User: The target is an HxlR-family transcriptional regulator from Actinomycetes: MLQNITGRWGVLVLAALADGTCRFSELRRHIDGVSERMLSQTLQNLERDGLVRRNVLTTIPPHVEYSLTGLGSRITEPLLALITLVEESVPEIVAAQTRHDRAG

The starting nanobody is: QVQLQESGGGLVQPGGSLRLSCAASGFPFSHYEDNWVRQAPGEGREWVSSIFSRSGRTYYADSVKGRFTIARDNVKNTLYLLMDSLKSDDTAVYYCARTNLLLRFLGQGSESWGQGTQVTVSS

Backbone model:
Amino acid sequence: MLQNITGRWGVLVLAALADGTCRFSELRRHIDGVSERMLSQTLQNLERDGLVRRNVLTTIPPHVEYSLTGLGSRITEPLLALITLVEESVPEIVAAQTRHDRAG
Amino acid sequence: QVQLQESGGGLVQPGGSLRLSCAASGFPFSHYEDNWVRQAPGEGREWVSSIFSRSGRTYYADSVKGRFTIARDNVKNTLYLLMDSLKSDDTAVYYCARTNLLLRFLGQGSESWGQGTQVTVSS
């Protein structure tokens, strides 16, 4: 389970769905470099884990959407907050690295 | 993918002011860093200013501190650069760029760039 939410494609899928419900094609368009096979497998794993819901609205024409479950939302929020905090702290981290390297 | 388009450049006299705009469109996401970057003729790109989407924290290059202000209108999905007290040294093509912080964390290509808008400061 942790591998599914901390892996490259899992993080990107969860982040996209945190911003709203998406069709498969919307996810594929917004997640650069993901293949249909990898995206399908990622969504399937997240659905099995109870984090993503696949919702079939119509069958003709096919209209399938993906969204976070309640559990999915509760897990995704702290995950993205941590990642964002780290990335917003990069200037401070680089400054600390520079000080350390000069002390060596 | 987000698409970015700059506007608002032009010719101004030294001491003048301009407001640059960068309209964003495409799949929305909430964890990004917006940047202004400029390139003078025959030179490399120079970072100008940043704003982080979640914290709202801003940063400026020393060369523009006190003269330039970065701002964001989340309703219009538009980034601004308010430039005051313009000097001839500010002449450049100004680009907006958005960095996806999740992609950067994951070590991937993370930046989307606009086409640029020309700012010319001359008497």

Where do they meet?

Model: At a mostly helical site, where the target's hydrophobic Leu12, Leu80, Ile83 and Val86 are accompanied by acidic Asp19, Asp32, Glu87 and Glu88. Numbering is sequential along each chain, with no antibody scheme. All structures and binding changes here are computed predictions, not observations.

User: How's binding affected by phenylalanine in place of the binder's Leu106?

Model: Positively, by prediction. This CDR3 position keeps target Arg8 and trades Leu12 for Gly7 and Val11. The ring may fill the patch better, though CDR1 loses contact with target Ala16 and Thr84. This mutant becomes the running best.

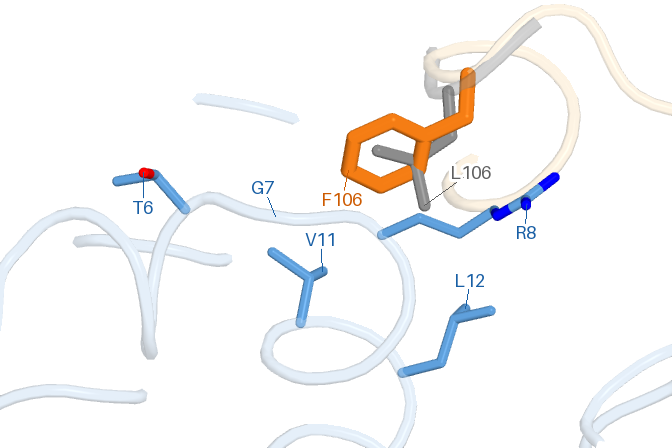
Phenylalanine (orange) in place of Leu106 (gray), with target Gly7, Arg8, Val11 and Leu12 in blue. Throughout, dashed lines are the polar contacts of just the one model drawn; the discussion ignores those that don't recur across predictions.

User: What do phenylalanine in place of Leu101 and tryptophan in place of Phe106 do?

Model: They sharply weaken predicted binding. These CDR3 positions previously met target Glu87 and the Arg8 patch, respectively. The mutant cannot be placed reliably; crowding is plausible, but neither mutation can be singled out.

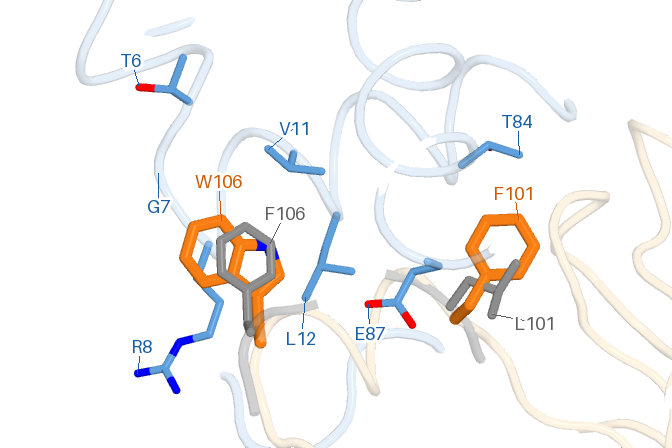
Phenylalanine in place of Leu101 and tryptophan in place of Phe106, with target Arg8, Val11 and Glu87.

User: Methionine in place of Arg104: good idea or bad idea?

Model: Bad idea; predicted binding drops steeply. The CDR3 arginine forms a salt bridge with target Glu87 and hydrogen-bonds to its backbone. Methionine can do neither, which may explain why no dependable binding arrangement emerges.

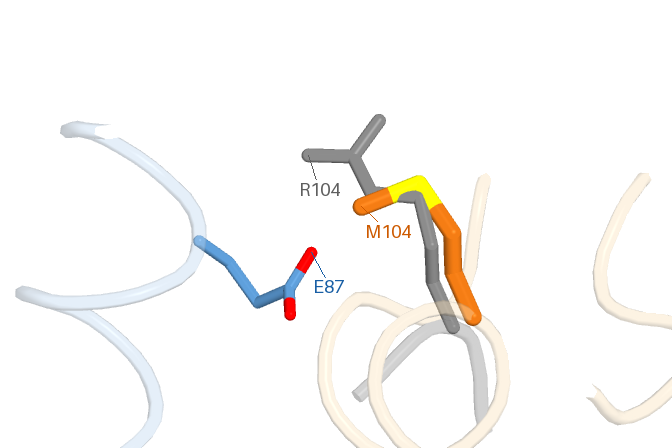
Methionine in place of Arg104, overlaid on the earlier pose beside target Glu87.

User: How's binding affected by glutamate in place of Arg104?

Model: Very negatively in the model, again with uncertain placement. Glutamate might repel target Glu87, but neutral methionine also fares badly, suggesting that losing arginine's bonds is enough.

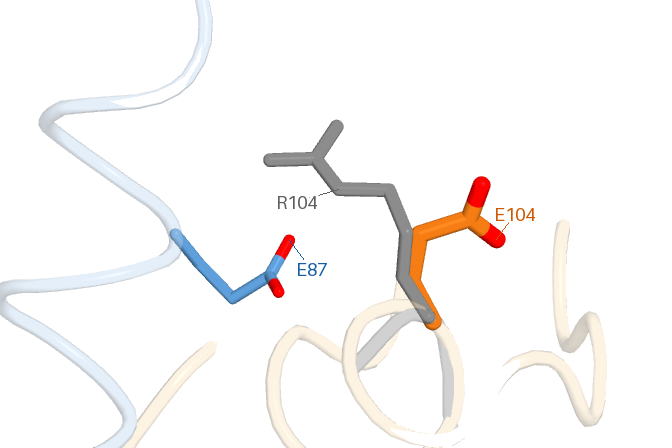
Glutamate in place of Arg104, overlaid on the earlier pose beside target Glu87.

User: What do tyrosine in place of Ser55 and lysine in place of Phe105 do?

Model: They greatly weaken modelled binding. Ser55 in CDR2 hydrogen-bonds to target Glu88, while Phe105 in CDR3 covers target Ile83, Val86 and Glu87. Lysine may suit that partly hydrophobic surface poorly, but the mutant's geometry is unresolved and either change could be responsible.

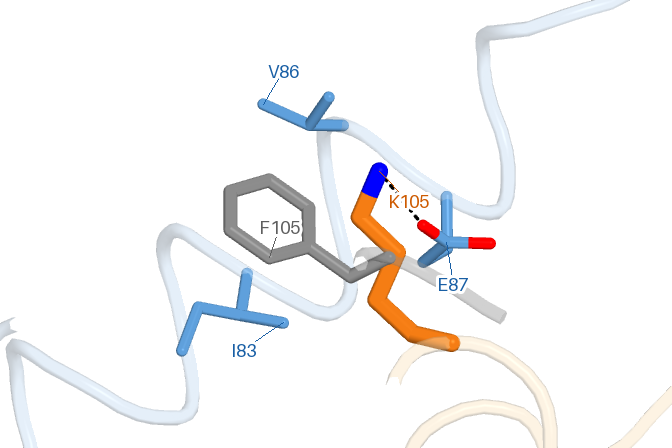
Lysine in place of Phe105, with target Ile83, Val86 and Glu87.

User: Tyrosine in place of Pro28, with lysine in place of Phe52: good idea or bad?

Model: Bad idea; expected affinity falls. Pro28 in CDR1 only grazes target Asp19 and His30, and Phe52 in CDR2 rests against target Glu88. Without a trustworthy mutant structure, the cause stays open.

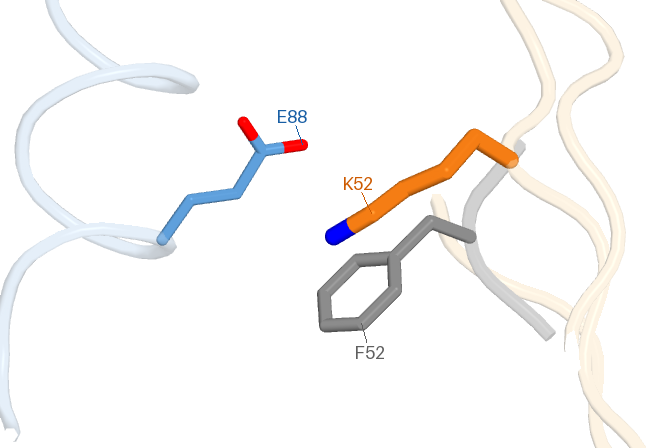
Lysine in place of Phe52, with target Glu88.

User: How's binding affected by isoleucine in place of Leu102?

Model: Positively, the model says, making this the running best. The CDR3 residue keeps target Leu80 and Ile83 but releases Val11 and Leu12. Although some other contacts lapse, binder Phe106 gains target Leu12 and Ile83, and binder His31 regains its hydrogen bond to target Thr84. Branching nearer the backbone may let neighbours settle better.

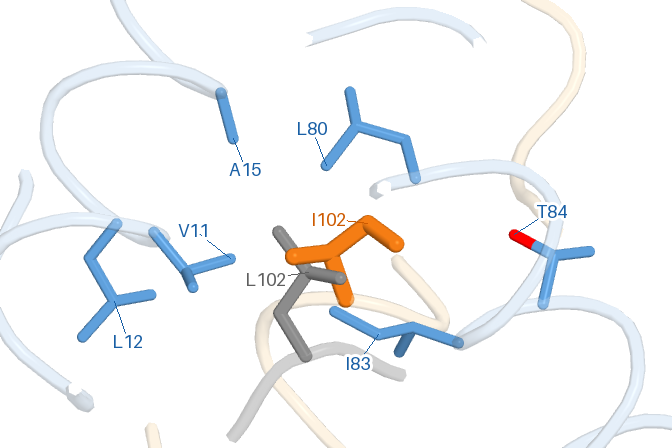
Isoleucine in place of Leu102, with target Val11, Leu12, Leu80 and Ile83.

User: What does glutamate in place of Phe27 do?

Model: Nothing notable; predicted binding holds steady. This CDR1 position swaps contact with target Asp19 for a hydrogen bond to target His30, apparently an even trade. Phenylalanine stays.

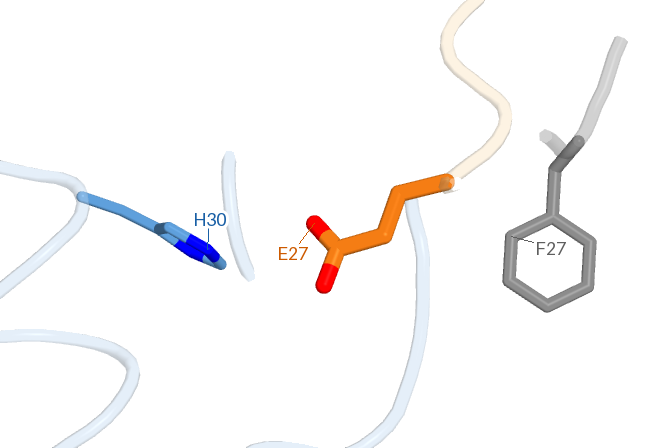
Glutamate in place of Phe27 near target His30, with the old binder overlaid on the new pose.

User: Aspartate in place of Arg54: good idea or bad?

Model: Good idea; computed affinity rises, and the mutation carries forward. This CDR2 position retains contact with target Thr84 and a backbone hydrogen bond to target Glu88, which binder Leu101 now also touches. Yet it loses a salt bridge to target Glu77 and puts like charge near Glu88, so the contacts don't readily explain the gain.

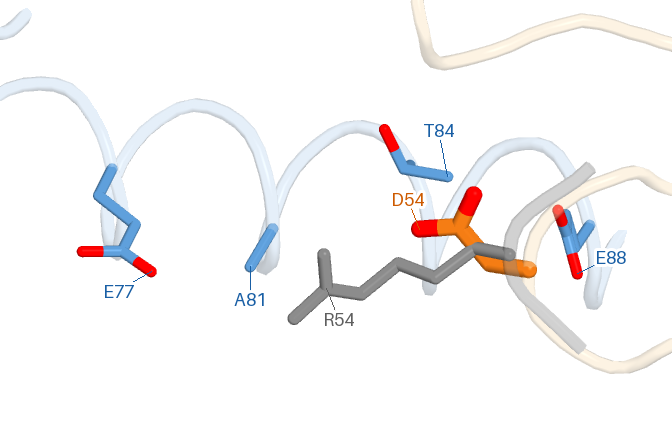
Aspartate in place of Arg54, with target Glu77, Thr84 and Glu88.

User: How's binding affected by threonine in place of Pro28?

Model: It isn't, really, by prediction. Either residue merely brushes target Asp19, and although binder Leu103 gains contact with target His30, the running best stands.

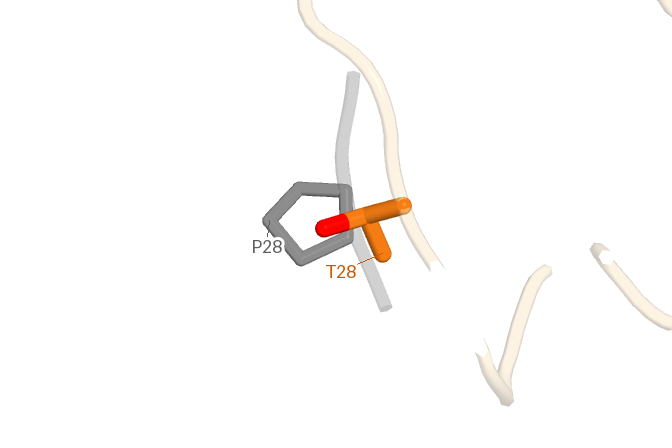
Threonine in place of Pro28, with no target residue near enough to draw.

User: What do histidine in place of Pro28 and asparagine in place of Phe52 do?

Model: They weaken predicted binding. Histidine stays peripheral, and asparagine replaces ring packing against target Glu88 with a hydrogen bond. CDR1 gains contacts, but binder Asp54 and Ser55 lose their backbone bonds to Glu88. CDR2 may sit less well, though neither mutation is isolated.

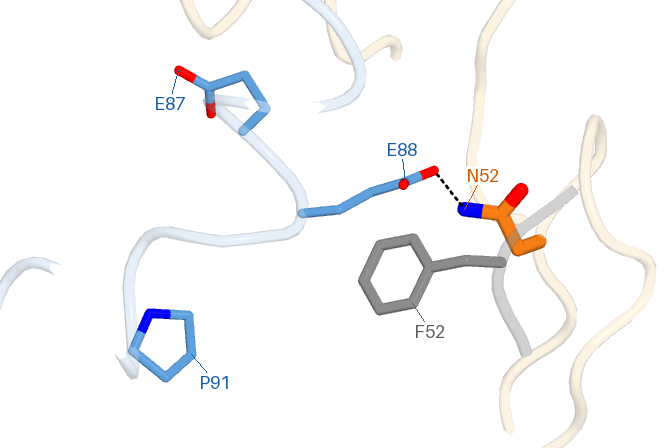
Asparagine in place of Phe52, with target Glu87, Glu88 and Pro91.

User: Tyrosine in place of Gln108: good idea or bad?

Model: Bad idea; modelled binding drops. The CDR3 glutamine touches target Leu12 and hydrogen-bonds to the backbone of target Asp32. Tyrosine keeps Leu12 and reaches target Arg8 and Trp9, but both it and binder Gly109 lose hold of Asp32, probably the more valuable partner.

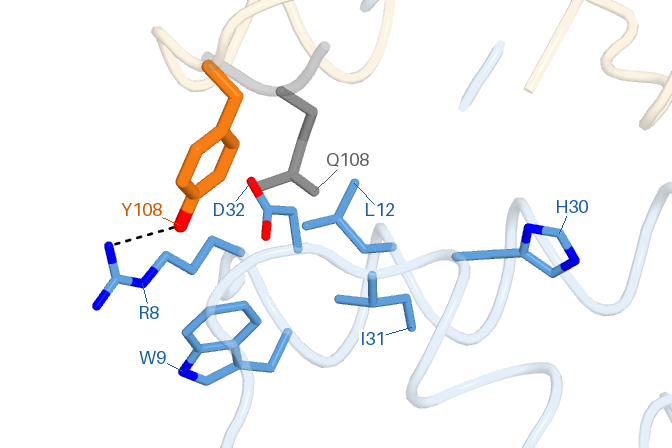
Tyrosine in place of Gln108, with target Arg8, Trp9, Leu12 and Asp32.

User: How's binding affected by isoleucine in place of Phe105?

Model: Very negatively, by prediction. Isoleucine keeps target Ile83 and Glu87 but misses Val86, and binder Arg104 loses its hydrogen bond to the Glu87 backbone. The ring's reach seems to support neighbouring contacts as well as its own.

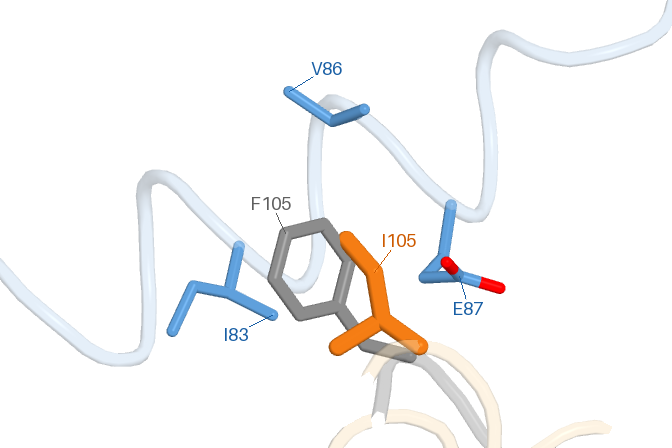
Isoleucine in place of Phe105, with target Ile83, Val86 and Glu87.

User: What do tryptophan in place of Phe27 and asparagine in place of Gly109 do?

Model: They strengthen predicted binding, and both join the running best. Phe27 has no consistent contact by now, whereas tryptophan lies against target Ala16, Asp19, Cys22 and His30 and hydrogen-bonds to Asp19. In CDR3, asparagine loses glycine's backbone bond to target Asp32. The broad indole may help, but the two effects cannot be separated.

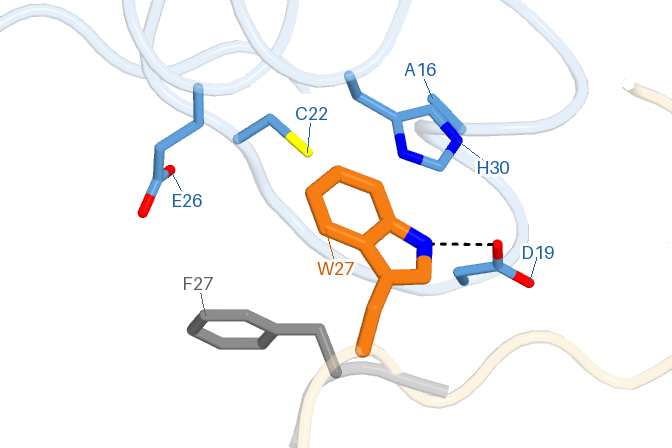
Tryptophan in place of Phe27 near target Ala16, Asp19, Cys22 and His30, with the old binder overlaid on the new pose.

User: Phenylalanine in place of Gln108: good idea or bad?

Model: Bad idea; expected binding drops. The ring meets target Trp9 and Leu12 but cannot supply glutamine's hydrogen bond to target Asp32. As with tyrosine, binder Phe106 also loses target Ile83, suggesting that a ring here disturbs the loop.

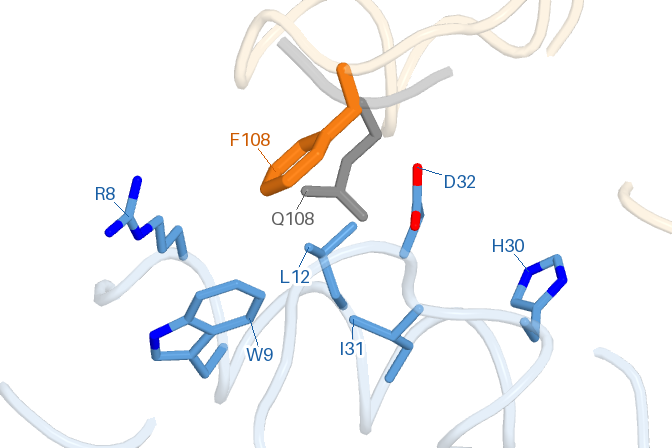
Phenylalanine in place of Gln108, with target Trp9, Leu12 and Asp32.

User: How's binding affected by arginine in place of Leu101?

Model: Very negatively in the model. Leucine rests against target Glu87 and Glu88, and arginine forms salt bridges with both. However, binder His31 loses its hydrogen bond to target Thr84, and binder Phe52 and Asp54 lose packing. That disruption may outweigh the charge pairing.

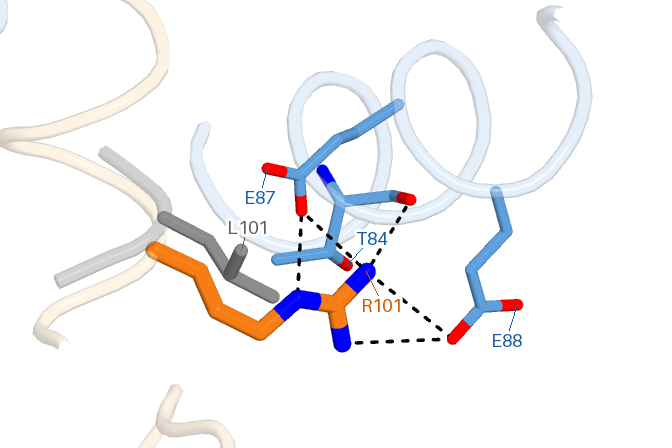
Arginine in place of Leu101, with target Thr84, Glu87 and Glu88.

User: What does tryptophan in place of Tyr59 do?

Model: Nothing notable; computed binding holds steady. Either CDR2 ring leans on target Pro91, so extra size seems to add little. Tyrosine stays.

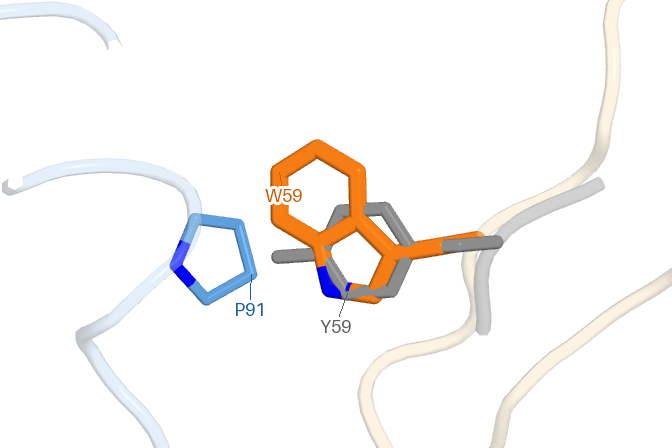
Tryptophan in place of Tyr59, with target Pro91.

User: Which design ranks best overall?

Model: The one carrying Trp27, Asp54, Ile102, Phe106 and Asn109, with a confidently modelled interface and far better predicted binding than the start: QVQLQESGGGLVQPGGSLRLSCAASGWPFSHYEDNWVRQAPGEGREWVSSIFSDSGRTYYADSVKGRFTIARDNVKNTLYLLMDSLKSDDTAVYYCARTNLILRFFGQNSESWGQGTQVTVSS

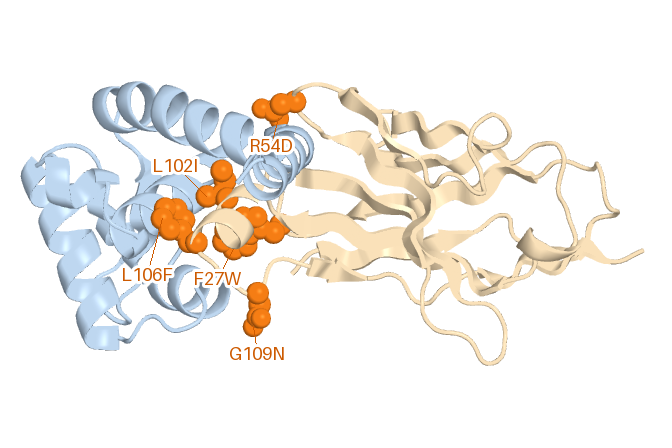
The final complex, with the target pale blue, the binder pale orange and side chains that differ from the start as orange spheres.

User: What does this target want from a binder?

Model: The predictions favor a closely fitted CDR3: Arg104 pairing with target Glu87, the Phe105 ring reaching target Val86, and Gln108 hydrogen-bonding to the target's Asp32 backbone. Hydrophobic Leu101, Ile102 and Phe106 complete the loop's packing. Elsewhere, binder His31 meets target Thr84, while binder Phe52, Asp54 and Ser55 gather around target Glu88. Binder Trp27, favored together with Asn109, covers the target's Asp19 patch.

Binder positions 28 and 59 look more forgiving. The predictions argue against removing the positive charge at 104, shrinking 105, or putting rings at 108. They also caution against adding charge just because the site is acidic: arginine at 101 gains salt bridges yet ranks far worse.